# Reviewing a nanobody design against a Bacteroidales fructan hydrolase

The starting design is a 121-residue nanobody (VHH) that sits across strands and loops of a fructan hydrolase from Bacteroidales, using CDR2, CDR3 and part of its framework.

Target, possibly a single domain of the enzyme: MAFLAVNRNGEELIFNDLPTYDRVEDTWKVLGVRSELVYDDPHDFSAGTHEETVDDDDYGVTLPKGTIEKIIGGPLSLANNPVEIN

Starting design: QVQLVESGGGVVQPGRSLRLSCAASGFTFSLAQVGWYRQAPGKQRELVARIGPDPSYTNYADSVKGRFTISRDNSKNTMYLQMNSLKPEDTAVYYCAAIESGFGRRSNRYWGQGTQVTVSS

A model of the two together, with the target as the first chain:
């Protein structure tokens, strides 16, 4: 399962999950978060750890120009962005 | 080990120019999206400019279009930001950033430590 999307500047992207448009970065991406353990004291690892939530977004993979048109047989309009393919 | 090292920041008068550089190592630079972000005191970090692995694809914040130009030289693993006609509103810490992506996995995002740009009369 894959999703094709085109950014406003024409850049073509492929994702393995449904992307959403991020207006701050002006790009399609799949939002994600993860938890990671970080040391409480980076100079003394025995002092313990705590959990932090960090962004784990997927910005997709850039496709060569014209790839989307070859895959779906026509241009991908901004109104039809993104498109699922199987 | 990934490194992004910014240089070229400084203090300049309005209307002057600066050129920022970002030297990258530790990842495949030519396949990464790379860009500049900035953060002014009391404001959220914002995208300034981004350039794709295909350098014909660029993005600019509306506030810098026509004044700033992003470019990359993959043979030197270096990205540049030419900043012309600088305004006091451009005062910020400028961060180099890179996004290394692969299909079916999360992106790795790398940041530099930032370089100060101050535009004041």
């Amino acid at each position: 399962m894959a999703f094709l999307a085109v950014n406003r500047n024409g850049e073509e992207l492929i994702f393995n999950d449904l992307p959403t448009y991020d207006r701050v970065e002006d790009t399609w991406k799949v939002l994600g978060v993860r938890s990671e353990l970080v040391y409480d004291d980076p100079h003394d690892f025995s002092a313990g750890t705590h959990e932090e939530t960090v962004d784990d977004d997927d910005y997709g993979v850039t496709l060569p120009k014209g790839t989307i048109e070859k895959i779906i047989g026509g241009p991908l309009s901004l109104a039809n962005n993104p498109v699922e393919i199987n | 080990q990934v490194q992004l090292v910014e240089s070229g920041g400084g203090v300049v008068q309005p209307g002057r120019s600066l050129r920022l550089s970002c030297a990258a190592s530790g990842f495949t630079f030519s396949l990464a999206q790379v860009g500049w972000y900035r953060q002014a005191p009391g404001k959220q970090r914002e995208l300034v400019a981004r350039i794709g692995p295909d350098p014909s694809y660029t993005n600019y914040a509306d506030s810098v279009k026509g004044r700033f130009t992003i470019s990359r030289d993959n043979s030197k693993n270096t990205m540049y930001l030419q900043m012309n006609s600088l305004k006091p509103e451009d005062t910020a810490v400028y961060y180099c950033a890179a996004i290394e992506s692969g299909f079916g996995r999360r992106s790795n995002r790398y940041w530099g430590q930032g370089t100060q740009v101050t535009v004041s009369s």

Numbering runs sequentially along each chain, without an antibody scheme. Binder residues Y37, L47, R50 and R109 gather around target E25, while Y57, T58 and N59 meet target N9. CDR3 follows the target loop from D56 to G60 and rests F103 against target I14, F15 and N16.

All structures and binding outcomes here are computed estimates, and none has been measured. Each mutant is compared with the parent sequence, the best design at that point.

## R to K at position 109

R109 in CDR3 forms a salt bridge with target E25 and a hydrogen bond to target Y59. With lysine, predicted binding is about the same, and the parent sequence keeps arginine. K109 makes both contacts, suggesting that either long, positive side chain serves here.

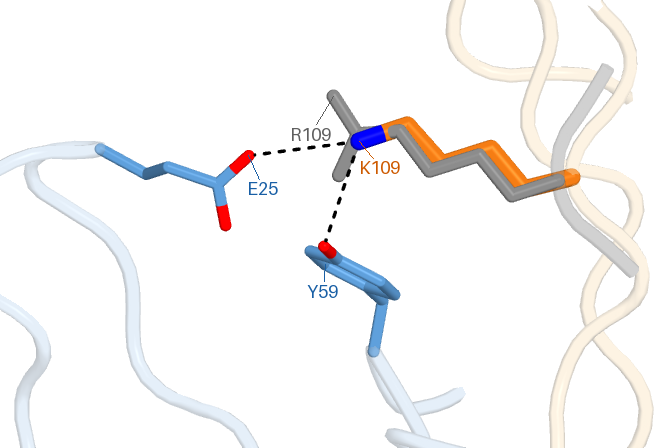
R to K at position 109, with the old side chain gray, the new one orange and target E25 and Y59 blue. Each close-up shows one of several predicted models, with close polar atoms joined by dashes; only those that persist from model to model count as bonds in the text.

## N to E at position 59 and S to T at position 101

N59 in CDR2 hydrogen-bonds to target N9 and D26, and S101 in CDR3 to the backbone of target G60. Predicted binding is far weaker for this mutant, which has no reliable modelled placement. A glutamate may be repelled by target D26, but neither change is tested alone.

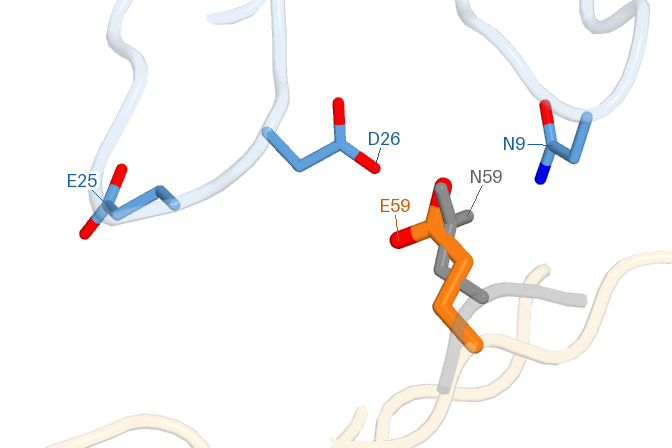
N to E at position 59, beside target N9, E25 and D26.

## F to W at position 103 and R to L at position 106

In CDR3, F103 lies against target I14, F15 and N16, and R106 pairs with the charge of target D56. Together the changes give weaker predicted binding and are set aside. The modelled complex is too uncertain to show which is responsible.

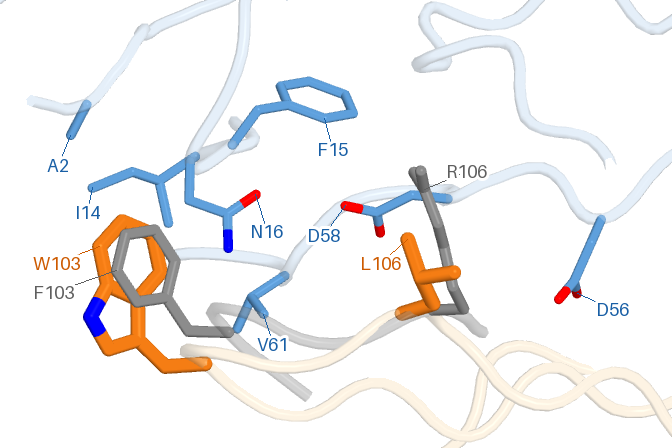
F to W at position 103 and R to L at position 106, with target I14, F15, N16 and D56.

## R to N at position 50

R50 in CDR2 hydrogen-bonds to the backbone of target E25 and D26. Asparagine makes predicted binding far weaker and leaves the binder's position unresolved. Arginine's reach and charge probably suit this acidic stretch, and asparagine has neither.

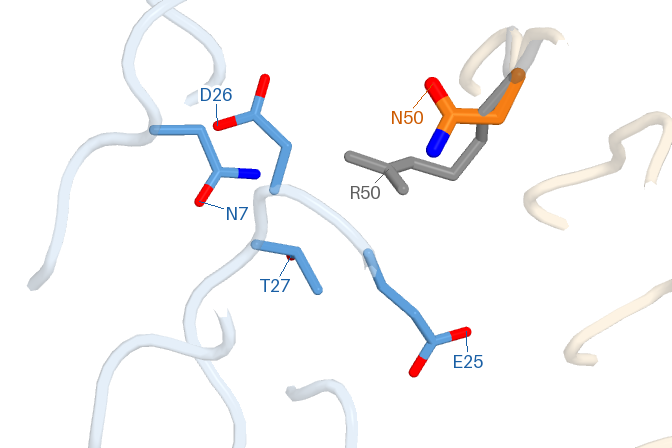
R to N at position 50, overlaid on the parent's pose near target E25, D26 and T27.

## S to R at position 107

S107 in CDR3 hydrogen-bonds to the backbone of target Y59. Predicted binding is weaker with arginine, so serine stays. No dependable contacts emerge to explain the loss, though the acidic target residues nearby are apparently not enough to reward a positive charge here.

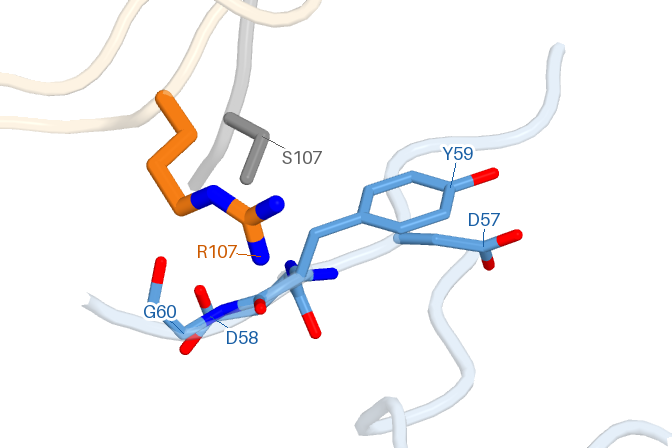
S to R at position 107, overlaid on the parent's pose beside target D57 to G60.

## G to I at position 104 and S to R at position 107

G104 in CDR3 only grazes target N16, while S107 holds the backbone of target Y59. This mutant shows weaker predicted binding and cannot be placed with confidence. Arginine alone has a similar outcome, so the isoleucine's contribution is unclear.

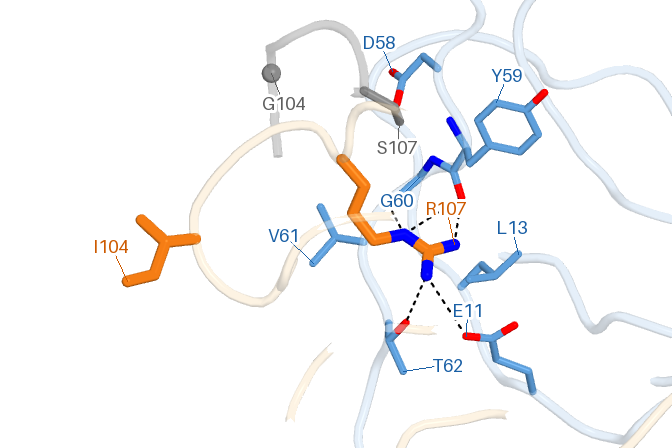
G to I at position 104 and S to R at position 107, with target E11, L13 and D58 to T62.

## R to K at position 50 and I to L at position 99

R50 bonds to the backbone of target E25 and D26, and I99 in CDR3 leans on target Y59. Predicted binding becomes far weaker, with no trustworthy pose. Lysine keeps the charge but lacks arginine's branched hydrogen-bonding tip, which may matter, although the leucine could also be at fault.

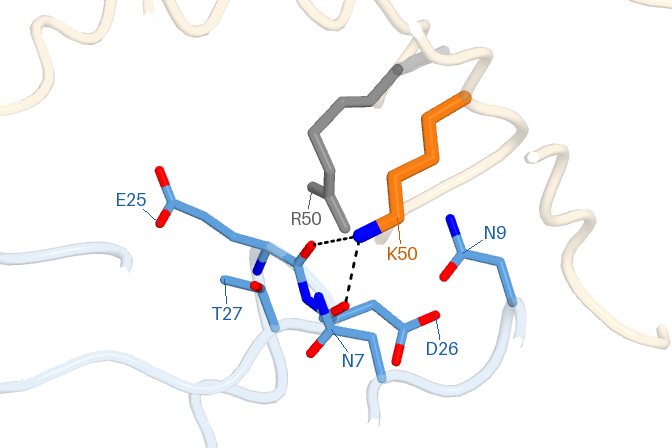
R to K at position 50, near target N9, E25 and D26.

## R to T at position 50 and Y to I at position 57

This mutant replaces R50, with its bonds to the target backbone, and Y57 in CDR2, whose ring covers target N9, G10, E11 and K65. The result is far weaker predicted binding, and the starting design remains the parent sequence. The new contacts are uncertain. Losing R50 could be enough, which hides any cost of removing the ring.

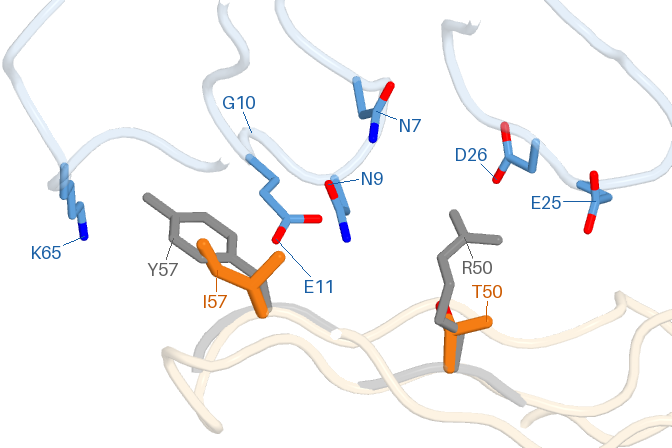
R to T at position 50 and Y to I at position 57, overlaid on the parent's pose with target N9, E11, E25 and D26.

## Y to F at position 57 and F to W at position 103

Y57 lies over target N9, G10, E11 and K65, and F103 over target I14, F15 and N16. Predicted binding is stronger, and both changes enter the parent sequence.

F57 keeps the same partners without the hydroxyl, while W103 also reaches target A2. The larger ring plausibly buries more surface, though the gain belongs to the pair. The earlier loss with W103 may therefore reflect its companion, L106.

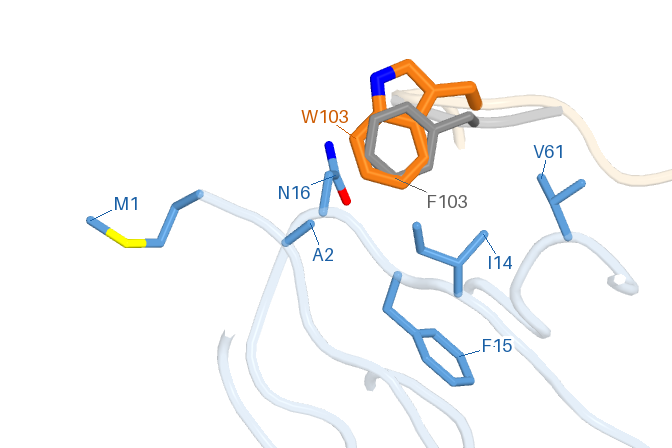
F to W at position 103, with target A2, I14, F15 and N16.

## Q to R at position 33

Q33 in CDR1 makes only glancing contact with target E11. Arginine gives stronger predicted binding and is carried forward. R33 hydrogen-bonds to the backbone of target Y59 and G60 and lies against Y59 and T62, and binder S107 now also rests on Y59. The longer side chain seems to bring its hydrogen-bond donors to backbone oxygens that glutamine leaves unused.

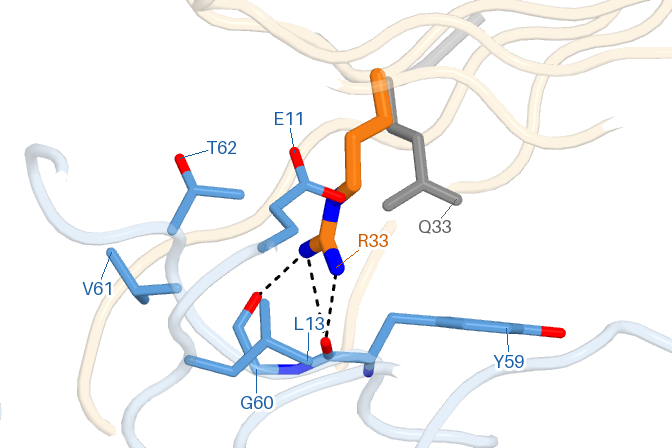
Q to R at position 33, with target E11, Y59, G60 and T62.

## P to M at position 53 and S to D at position 107

P53 in CDR2 touches target T62, and S107 in this parent bonds to the backbone of target D57 and Y59. Predicted binding is far weaker, and both changes are dropped.

M53 still meets T62 and D107 keeps the Y59 bond, but the aspartate sits close to the negative charge of target D58. Elsewhere, binder R33, Y37 and T58 lose contacts with target T62, E25 and N9, respectively. Repulsion is a likely cause, and removing proline may also loosen CDR2.

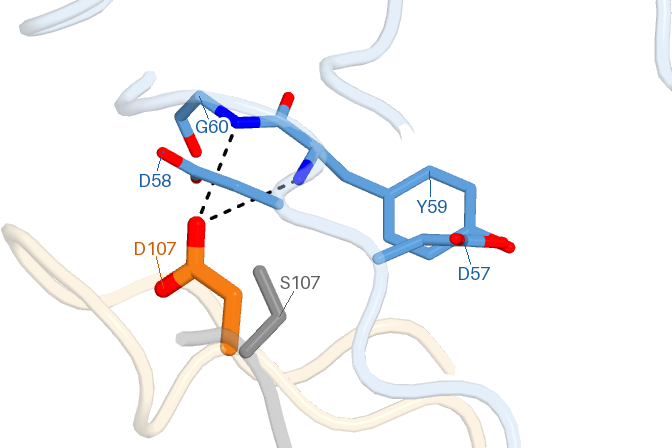
S to D at position 107, beside target D57, D58 and Y59.

## R to S at position 50

R50 still holds the backbone of target E25 and D26. With serine, predicted binding is weaker, so arginine stays. S50 finds no lasting partner, and binder R33 leaves target Y59 and G60 for T27. Serine is probably too short to span the gap, and R50 may also help keep R33 in place.

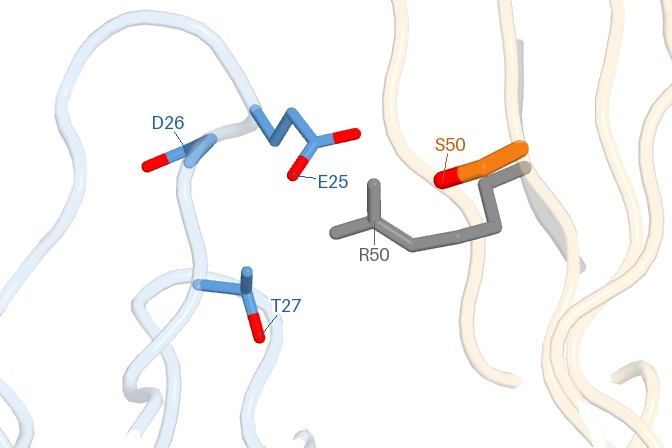
R to S at position 50, with target E25, D26 and T27.

## R to F at position 33 and F to L at position 57

R33 bonds to the backbone of target Y59 and G60, and F57 covers target N9, G10, E11 and K65. This pair makes predicted binding far weaker and is not kept. F33, whose ring cannot donate those bonds, settles against target E11 and L13, while L57 touches only N9 and E11. Both losses could contribute.

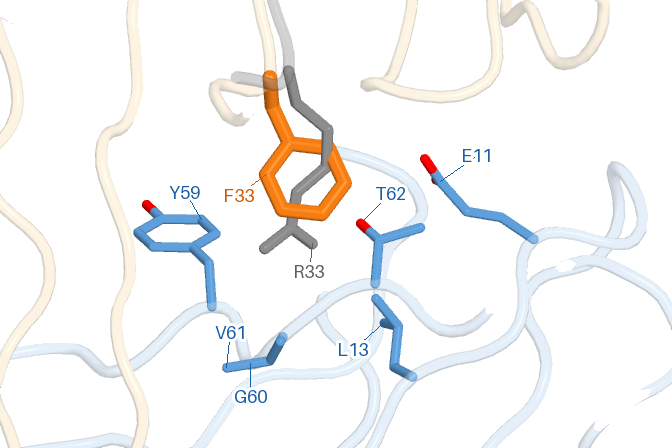
R to F at position 33, with target E11, L13, Y59 and G60.

## R to N at position 50 and W to Y at position 103

R50 engages target E25 and D26, and W103 rests on target I14, F15 and N16. Predicted binding is far weaker than for the parent sequence.

N50 turns to target N9, which loses its bonds to binder T58 and N59. Y103 meets only target V61, and binder S101 releases target G60. The disruption is broad, but N50 is costly even alone in the starting design, so tyrosine cannot be judged separately.

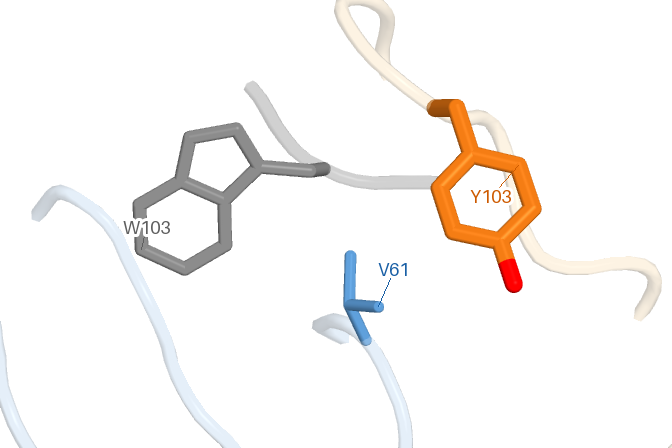
W to Y at position 103 near target V61, with the parent overlaid on the mutant's pose.

## F to Y at position 57 and S to R at position 107

F57 lies on target N9, G10, E11 and K65, and S107 bonds to the backbone of target D57 and Y59. Predicted binding is essentially unchanged, and the parent sequence stands.

Y57 keeps the same partners, suggesting that either ring fits. R107 lies against target R34 despite their shared charge, and binder R33 and S101 lose their bonds to target G60. These contacts do not explain why arginine is tolerated here but not in the starting design.

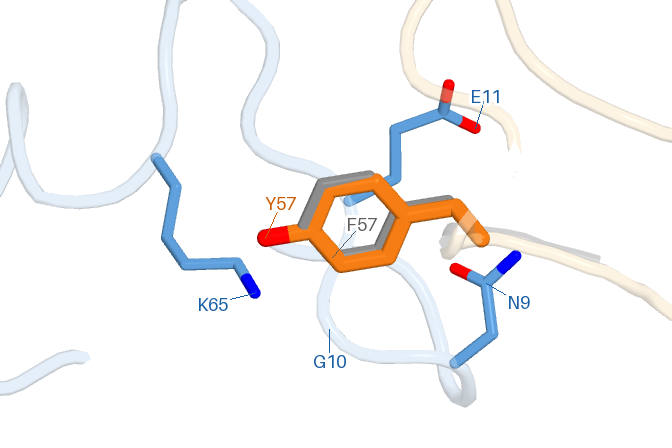
F to Y at position 57, with target N9, G10, E11 and K65.

## T to N at position 58

T58 in CDR2 hydrogen-bonds to target N9 through its own backbone. Asparagine leaves predicted binding about level and is not adopted. The bond persists, presumably because it depends little on the side chain.

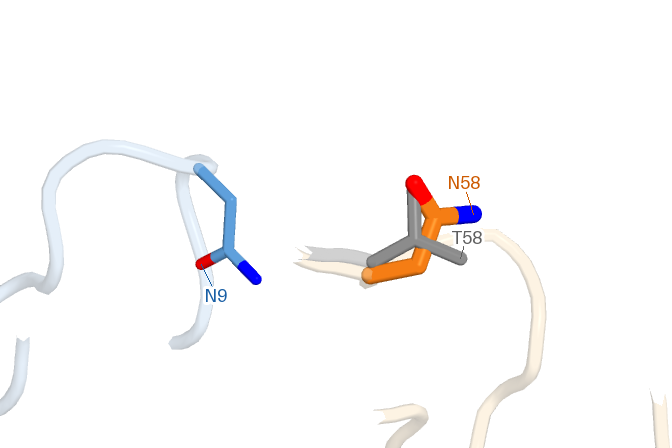
T to N at position 58, beside target N9.

## G to V at position 102 and R to G at position 106

In CDR3, G102 just brushes target V61, and R106 rests on target D56, without a salt bridge in this parent. Predicted binding is stronger, and both changes are kept.

V102 and G106 make only faint contact, with target V61 and D58 respectively. However, binder S101 and W103 now press against V61, and S107 trades its backbone bond with target D57 for a hydrogen bond to D58. The pair probably reshapes the loop so that its neighbours fit better, though neither change is isolated.

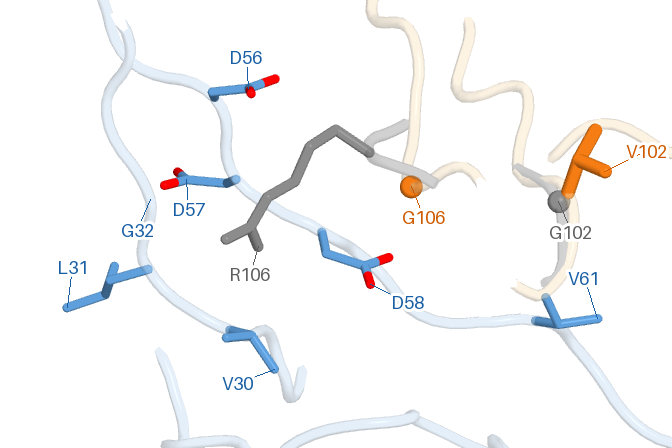
G to V at position 102 and R to G at position 106, with target D56, D58 and V61.

## The resulting design

The best design carries R33, F57, V102, W103 and G106. Its predicted binding is far stronger than that of the starting design, and its interface is modelled with confidence.

Final design: QVQLVESGGGVVQPGRSLRLSCAASGFTFSLARVGWYRQAPGKQRELVARIGPDPSFTNYADSVKGRFTISRDNSKNTMYLQMNSLKPEDTAVYYCAAIESVWGRGSNRYWGQGTQVTVSS

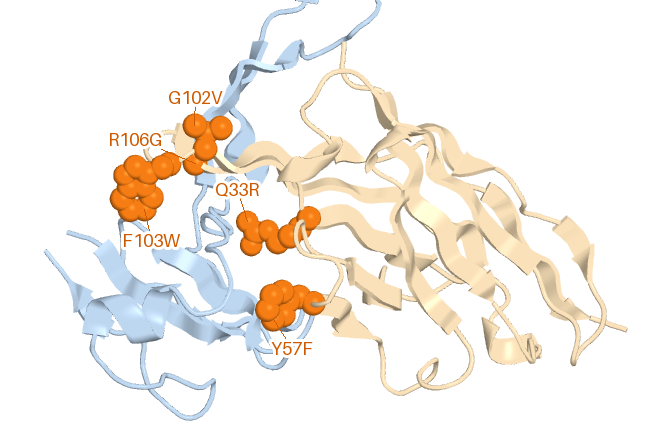
The whole final complex, with the target pale blue, the binder pale orange and the side chains that differ from the start as orange spheres.

## What this target wants from a binder

The predictions favor long hydrogen-bond donors aimed at exposed target backbone: arginine at binder position 50 for E25 and D26, and at position 33 for Y59 and G60. Target E25 is also held by binder Y37, L47 and a positive residue at 109, either arginine or lysine.

They also favor aromatic rings in two places, with phenylalanine or tyrosine at 57 over target N9 to E11, and tryptophan at 103 against target A2, I14 to N16 and V61. Small polar serines at 101 and 107 suit the target loop from D58 to V61. Valine at 102 and glycine at 106 appear to help indirectly, as a pair.

The clearest change to avoid is replacing R50, since every mutant without it has weaker predicted binding. Acidic residues at 59 or 107, facing target D26 or D58, also look unfavorable, as does giving up R33 or the ring at 57, though that evidence comes from paired changes. Added positive charge is no general remedy, since arginine at 107 never strengthens predicted binding.